# Reading an antibody interface with RimM

The target is ribosome maturation factor RimM from Bacteroidota, possibly a single domain of it: MDKKDYYFLGKITKTSGFNGNLMFFFDVDDTTPYIDLEAVFVELGAKGFIPFVIEKISFRHNNTAIVKLADIETNEDAVSLIGCDLFLPLAFLPPLKGKKFYFHEIMGFSIIDKNQGDIGFVTDVLDNTSQPVFVINKDNDEILVPMTDEIILNVDRENKVIEIEAPEGLIDIYLNK

The starting binder is an antibody Fv: VH: QVQLVQSGAEVKKPGSSVKVSCKASGGRFRFAEYSWVRQAPGQGLEWMGSIIPILGSPNYAQKFQGRVTITADESTSTAYMELSSLRSEDTAVYYCARAKAIRFAHWGQGTLVTVSS VL: DIQMTQSPSSVSASVGDRVTITCRASQGIDDFLNWYQQKPGKAPKLLIYAASNLESGVPSRFSGSGSGTDFTLTISSLQPEDFATYYCQQSYIDYTFGQGTKVEIK

The predicted pose of the binder on its target:
């Protein structure tokens, strides 16, 4: 499993008590999706991401939680994990609804423009500006479309299609101009 | 408690395939790493590959790449190992093991596969 | 691949003897080293993990030490039930077992 198939969740910061409980820090904007988290992947050196089942998780303030991991029964076992980074598979990300999506989620989606029809597949998102932009490839052409609420009409996750209505002439700039 | 129960012994001809099952109980199947380890008569232990069921993508030892297929069925909590193009040197006991982190704390009883003409 | 070389390949010892088995990795593996005991006709049994940690239920006469490339399993006072073959295993990159060390009690 490639490292690119995971996202960083946070870090194990210390033990909690003497019976193998751990303190997790969640490096996320909102901890609500994780209140019933069942498992987490811990990065163990060169071995990579190792799954641990969560037996119990109790959130506190400041994005921290007290966690009991299965198979971590002694304080010595718990201490060995302090400082390790936490990851989850991208497939574990909380599903977004409507027009909201994760950039990785939409890679390979077809873009269907209301006026121009199928204009290709998403191959990248340019996110280094104030306005994210779809990078769409059709044959040898690369089409750039701003990701705005006005342009995006619908996100069909089941069929992997994003319906858009691009401003008149925009798509033509990238095709036969 | 975690238990691993493997399918029964098999006798196979050279050139055929064998598929060994490993049914897990007493733990959370989909989130654990399951490995296959074989041992030829009078020989040592040899890791063949592993799978984490929720990820679905197996990891194979280089020696077995191309001949081994490791799969998992979450609905039955069963891991499988299939070895193709069997030869006499594939005669061995095949073990499944469930990792406790990165150590093999739980082992199946073993499955003897005999390859003979 | 990381190769694991055990020494000796076999040892004969008396009950009460101190037995030492070594394991050498072909490259540094930090403390990602496990030890297993296997009796004839049985699956392996985990003894030591992370080079020196005793698995639950394992007698305290077993101990492990080492880091990097050189590791040692010690049985401080050999008992009749310790007749078995012992394997080291690296878990640093995938898994590799040593070739085994057979302990025979005279």
């Amino acid at each position: 499993m490639d490292k690119k198939d995971y996202y960083f969740l946070g870090k194990i910061t210390k033990t909690s008590g003497f019976n193998g409980n751990l303190m997790f820090f969640f490096d996320v904007d909102d901890t609500t999706p994780y209140i019933d988290l069942e498992a987490v992947f811990v990065e163990l050196g060169a071995k990579g991401f190792i799954p641990f089942v969560i037996e119990k998780i109790s959130f506190r303030h400041n994005n921290t939680a007290i966690v009991k991991l299965a198979d971590i029964e002694t304080n010595e076992d718990a201490v060995s994990l302090i400082g390790c980074d936490l990851f989850l598979p991208l497939a574990f990300l909380p599903p977004l609804k409507g027009k909201k999506f994760y950039f990785h989620e939409i890679m390979g989606f077809s873009i269907i423009d209301k006026n121009q029809g199928d204009i290709g597949f998403v191959t990248d998102v340019l996110d280094n500006t104030s306005q994210p932009v779809f990078v769409i490839n059709k044959d040898n052409d690369e089409i750039l479309v701003p990701m705005t609420d006005e342009i995006i009409l619908n996100v069909d996750r089941e069929n992997k299609v994003i319906e858009i209505e691009a401003p008149e002439g925009l798509i033509d700039i990238y095709l036969n101009k | 408690q975690v238990q691993l129960v493997q399918s029964g012994a098999e006798v196979k001809k050279p050139g055929s395939s064998v598929k060994v099952s490993c049914k897990a109980s007493g733990g959370r199947f989909r989130f654990a790493e399951y490995s296959w380890v074989r041992q030829a008569p009078g020989q040592g232990l040899e890791w063949m590959g592993s799978i984490i069921p929720i990820l679905g993508s197996p990891n194979y030892a280089q020696k077995f790449q191309g001949r081994v297929t490791i799969t998992a069925d979450e609905s039955t909590s069963t891991a499988y190992m299939e070895l193709s193009s069997l030869r006499s040197e594939d005669t061995a006991v095949y073990y499944c093991a469930r990792a406790k982190a990165i150590r093999f704390a739980h082992w199946g009883q073993g499955t003897l596969v005999t390859v003979s003409s | 691949d990381i190769q694991m070389t055990q020494s000796p390949s076999s040892v004969s010892a008396s009950v009460g003897d101190r037995v030492t088995i070594t394991c050498r990795a072909s490259q540094g593996i930090d403390d990602f080293l496990n030890w297993y005991q296997q009796k004839p006709g049985k699956a392996p049994k985990l003894l030591i993990y992370a080079a020196s940690n005793l698995e639950s239920g394992v007698p305290s006469r077993f101990s492990g030490s080492g880091s990097g490339t050189d590791f040692t399993l010690t049985i401080s006072s050999l008992q009749p039930e310790d007749f078995a073959t012992y394997y080291c295993q690296q878990s640093y990159i995938d898994y590799t077992f040593g070739q085994g060390t057979k302990v025979e009690i005279k």

Binder residues are labelled HC (heavy chain) or LC (light chain), and all others belong to the target. Numbering is sequential along each chain and follows no antibody scheme. None of these binders has been made or assayed, so structures and binding effects alike are predictions.

The site has three parts. The first two HC loops cover a hydrophobic patch around target Ala39, Phe41, Pro89 and Phe92, with Glu38 at its edge. HC CDR3 and the LC meet around target Ala46, Lys47 and Ile50. Both chains also reach an acidic stretch running from target Asp71 to Asp77.

## The hydrophobic patch

Each trial is compared with the incumbent, the best design so far. The first is HC Ile54→Trp, in CDR2, where isoleucine rests against target Phe92. The replacement is predicted to be deleterious and is dropped. Tryptophan keeps that contact and adds Ala39, Phe41, Leu88 and Pro89, while HC Phe31 loses touch with Phe92. The large ring may fit awkwardly among its present neighbours, though the contacts alone do not explain the result.

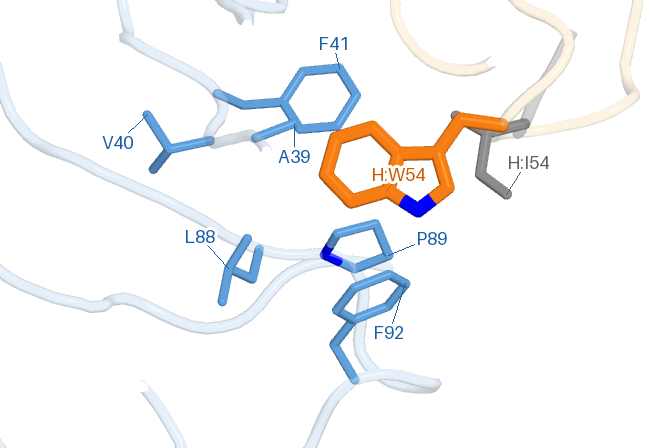
HC Ile54→Trp, with the old side chain in gray, the new one in orange, and target residues including Phe41, Pro89 and Phe92 in blue. The close-ups each come from a single predicted structure, whose polar contacts are dashed; the text counts only contacts that most of the models share.

HC Phe31→Met changes a CDR1 ring that lies against target Glu38, Ala39 and Phe92. The predicted effect is strongly deleterious, so phenylalanine stays. The variant cannot be placed reliably on the target. A flexible chain may be a poor substitute for a flat, rigid ring here.

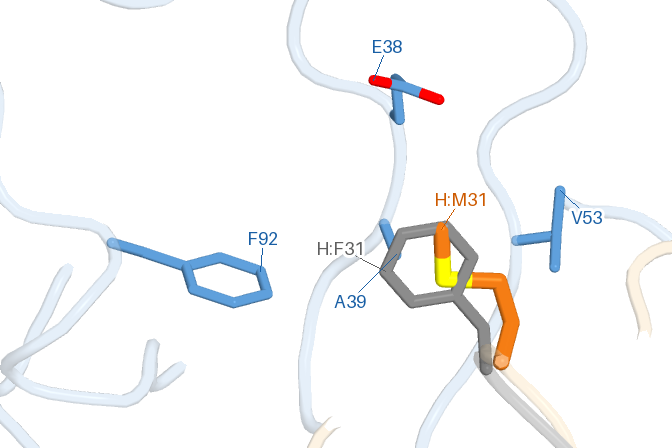
HC Phe31→Met, overlaid on the incumbent's pose, beside target Glu38, Ala39, Val53 and Phe92.

The next trial pairs HC Phe31→Tyr, at that same ring, with HC Leu55→Val, where the CDR2 leucine touches target Met1, Phe41 and Pro89. Together they are predicted to be beneficial, and both enter the incumbent. Tyrosine preserves the ring's packing, also touches Val53 and hydrogen-bonds to Glu38, while valine retains only Phe41. Either the new bond or the smaller side chain could be responsible.

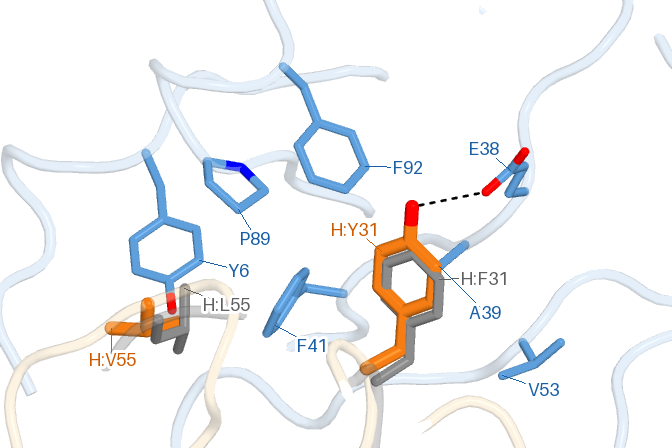
HC Phe31→Tyr and HC Leu55→Val near target Glu38, Ala39, Phe41, Val53 and Pro89.

HC Tyr31→Phe removes the hydroxyl that bonds to target Glu38, leaving HC Val55 in place. This is predicted to be neutral, and the incumbent keeps tyrosine. Phenylalanine packs against the same residues without the hydrogen bond. The hydroxyl therefore seems to add little, which points to HC Val55 as the likelier source of the previous gain.

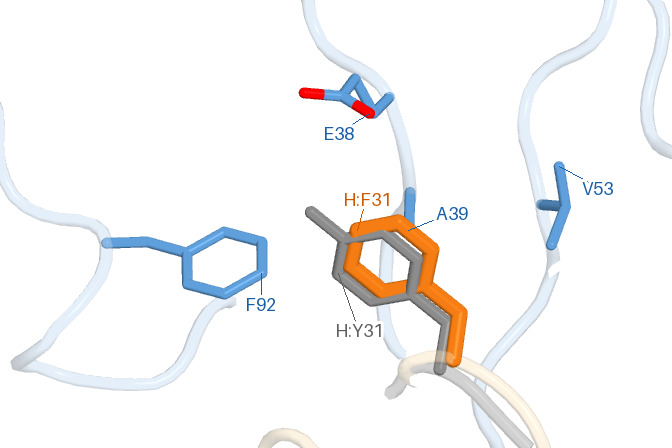
HC Tyr31→Phe beside target Glu38, Ala39, Val53 and Phe92.

HC Tyr31→Met replaces both the hydroxyl and the ring that covers target Glu38, Ala39, Val53 and Phe92. Methionine is predicted to be strongly deleterious and is discarded. Again no dependable binding geometry emerges, suggesting that the aromatic ring is what matters.

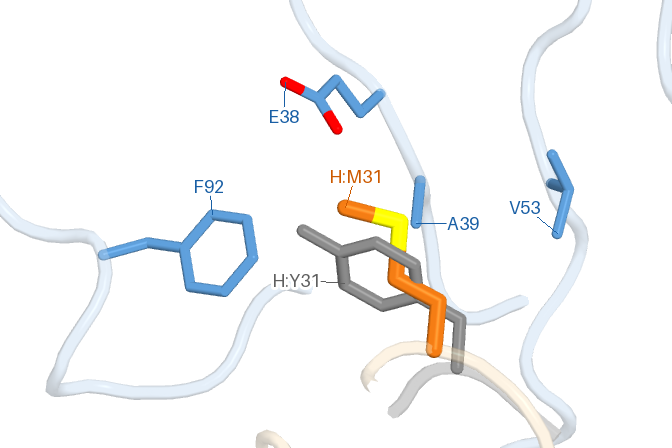
HC Tyr31→Met with target Glu38, Ala39, Val53 and Phe92.

## Around the CDR3 loops

HC Lys100→Gly comes with LC Tyr92→Leu, one in each CDR3. The lysine lies against target Asp71 and forms a salt bridge with Glu73, while the tyrosine touches Ala46 and shares a backbone hydrogen bond with Lys47. The pair is predicted to be severely deleterious and is not kept. No trustworthy complex results. Lost charge pairing, a looser loop or lost ring packing could each contribute.

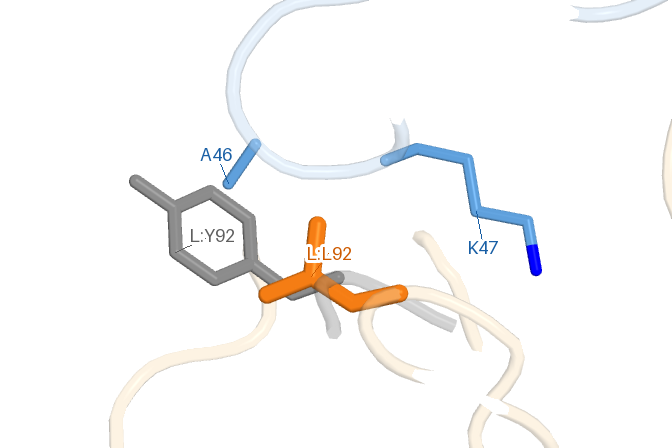
LC Tyr92→Leu beside target Ala46 and Lys47.

Another trial combines HC Ile52→Gly in CDR2 with HC Ala101→Ser in CDR3. The isoleucine contacts target Phe41 and Pro51, and the alanine meets target Phe52. A strongly deleterious effect is predicted, and the incumbent stands. The variant's placement is uncertain. Both replacements reduce nonpolar surface facing hydrophobic partners, a plausible cost that cannot be divided between them.

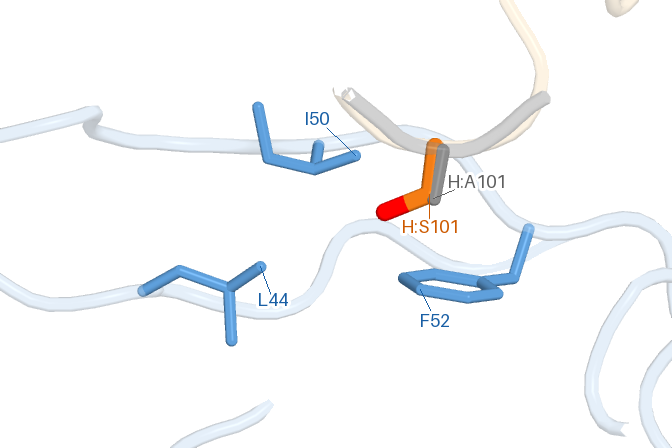
HC Ala101→Ser, superimposed on the incumbent's pose, with target Leu44, Ile50 and Phe52.

HC Arg103→Gln alters a CDR3 residue that only grazes target Asp71 and Glu73. It is predicted to be deleterious, so arginine remains. Glutamine makes no persistent target contact, and HC Lys100 loses its salt bridge to Glu73. Even a lightly touching arginine may help, by complementing the acidic surface or positioning its neighbour.

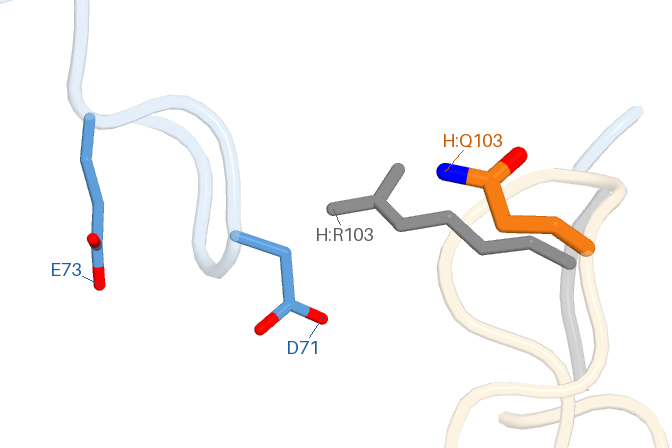
HC Arg103→Gln near target Asp71 and Glu73.

LC Tyr92→Trp enlarges the CDR3 residue that touches target Ala46 and bonds to the Lys47 backbone. The prediction is neutral, and tyrosine is retained. Tryptophan makes the same contacts, probably because either ring can cover Ala46 and a backbone hydrogen bond needs no particular side chain.

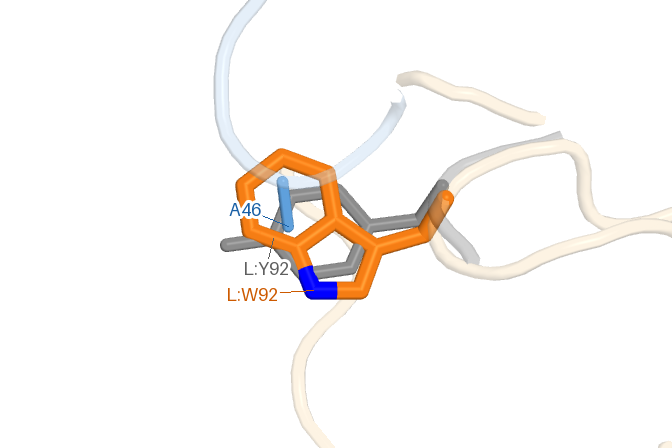
LC Tyr92→Trp beside target Ala46.

HC Ile102→Ser changes the CDR3 residue nestled against target Lys47 and Ile50. Serine is predicted to be highly deleterious and is set aside. With no reliable bound structure, the reason is an inference: a small polar group probably cannot replace the packing against Ile50 and the hydrocarbon stem of Lys47.

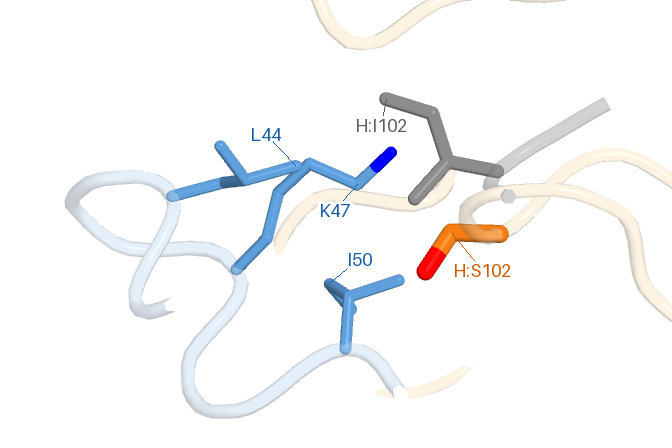
HC Ile102→Ser with target Leu44, Lys47 and Ile50.

## The CDR2 loops

HC Ile54→Trp returns, with the isoleucine still touching target Phe92 but HC Tyr31 and HC Val55 now present. Here it is predicted to be beneficial and joins the incumbent. Tryptophan leaves Phe92 and spreads over Ala39, Val40, Phe41, Leu88 and Pro89, while HC Val55 gains contact with Pro89. The smaller neighbour plausibly gives the ring room to settle, although HC Tyr31 also differs from the first attempt. The same replacement can have opposite effects in different surroundings.

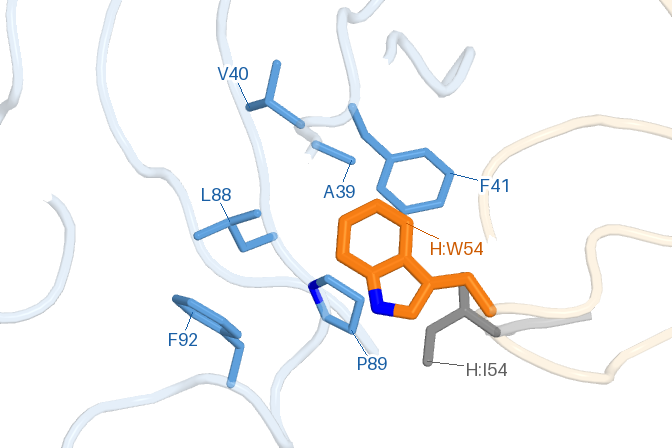
HC Ile54→Trp among target Ala39, Val40, Phe41, Leu88, Pro89 and Phe92.

LC Asn53→Arg lengthens a CDR2 side chain that just brushes target Glu76 and Asp77. The predicted effect is beneficial, and arginine is carried forward. It lies against Glu76 and forms salt bridges with both acids. Its reach and positive charge likely outweigh a newly close approach between the like charges of LC Glu55 and target Glu73.

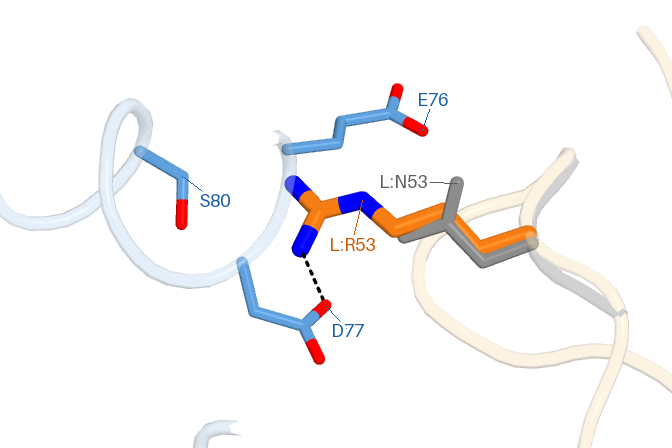
LC Asn53→Arg near target Glu76, Asp77 and Ser80.

## Aromatic residues across the interface

LC Phe32→Gln, in CDR1, accompanies LC Tyr95→Gly, in CDR3. The phenylalanine touches target Leu44 and Lys47, and the tyrosine both packs against and hydrogen-bonds to Lys47. This combination is predicted to be deleterious and is dropped. Glutamine keeps touching Lys47 and hydrogen-bonds to it but loses Leu44, and glycine has no lasting contact. The backbone hydrogen bond between LC Asp94 and Lys47 also goes. These losses seem to dominate, even though LC Ile93 now meets Ala46 and LC Glu55 is no longer close to Glu73. Neither replacement can be blamed alone.

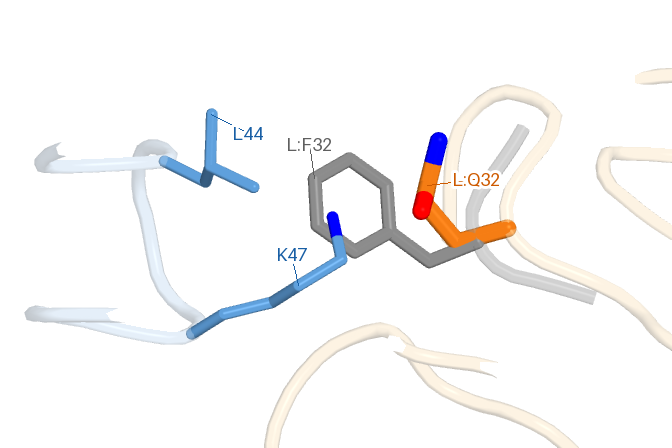
LC Phe32→Gln beside target Leu44 and Lys47.

HC Tyr31→Arg is tried with HC Ile52→Phe. The tyrosine bonds to target Glu38 and packs against it, Ala39 and Val53, while the isoleucine rests on Pro51. The prediction is strongly deleterious, and neither is adopted. No convincing binding mode is found. Losing the ring at HC position 31 fits the methionine results, but crowding at HC position 52 could also contribute.

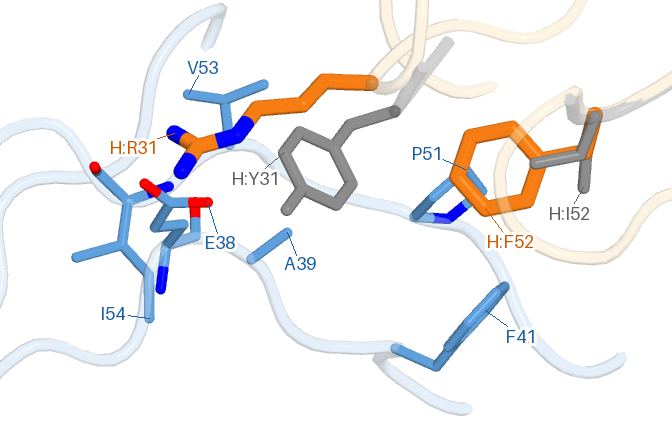
HC Tyr31→Arg and HC Ile52→Phe, overlaid on the incumbent's pose, near target Glu38, Ala39, Phe41, Pro51 and Val53.

HC Trp54→Gln is paired with the framework replacement LC Tyr49→Asn. The tryptophan spans the hydrophobic patch around target Phe41, and the tyrosine touches and hydrogen-bonds to Asp77. Together they are predicted to be severely deleterious, leaving the incumbent unchanged. The bound arrangement is unresolved. Smaller amides probably lack the reach and surface of these rings, though their separate effects are unknown.

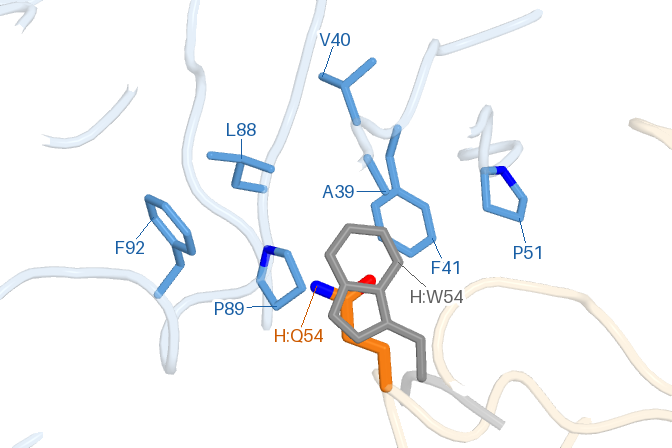
HC Trp54→Gln with target Ala39, Val40, Phe41, Leu88 and Pro89.

## The whole interface

The best design carries HC Phe31→Tyr, HC Ile54→Trp, HC Leu55→Val and LC Asn53→Arg. Its interface is modelled with confidence, and it is predicted to be a large improvement on the start.

Its sequences are: VH: QVQLVQSGAEVKKPGSSVKVSCKASGGRFRYAEYSWVRQAPGQGLEWMGSIIPWVGSPNYAQKFQGRVTITADESTSTAYMELSSLRSEDTAVYYCARAKAIRFAHWGQGTLVTVSS VL: DIQMTQSPSSVSASVGDRVTITCRASQGIDDFLNWYQQKPGKAPKLLIYAASRLESGVPSRFSGSGSGTDFTLTISSLQPEDFATYYCQQSYIDYTFGQGTKVEIK

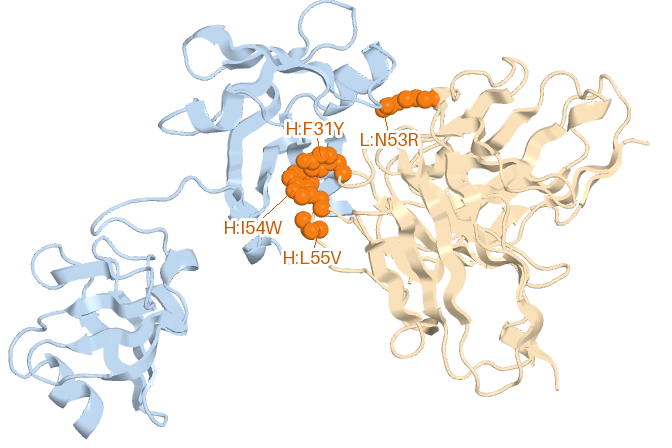
The final complex, with the target in pale blue, the binder in pale orange and the side chains that differ from the start as orange spheres.

On the hydrophobic patch, the predictions favor phenylalanine or tyrosine at HC position 31, and HC Trp54 when the compact HC Val55 sits beside it. Toward target Ile50, Pro51 and Phe52, they favor nonpolar side chains: most clearly HC Ile102, and also HC Ile52 and HC Ala101, which are changed only in paired trials. Around target Lys47, they support keeping LC Phe32 and LC Tyr95 together, with tyrosine or tryptophan at LC position 92.

Along the acidic stretch, they favor long, positively charged side chains, namely LC Arg53 and HC Arg103. HC Lys100 and the hydrogen-bonding LC Tyr49 also look worth keeping, on evidence from paired trials only.

The predictions argue against methionine at HC position 31, a small polar residue at HC position 102, removing positive charge opposite the target's acids, and introducing HC Trp54 with its starting neighbours unchanged.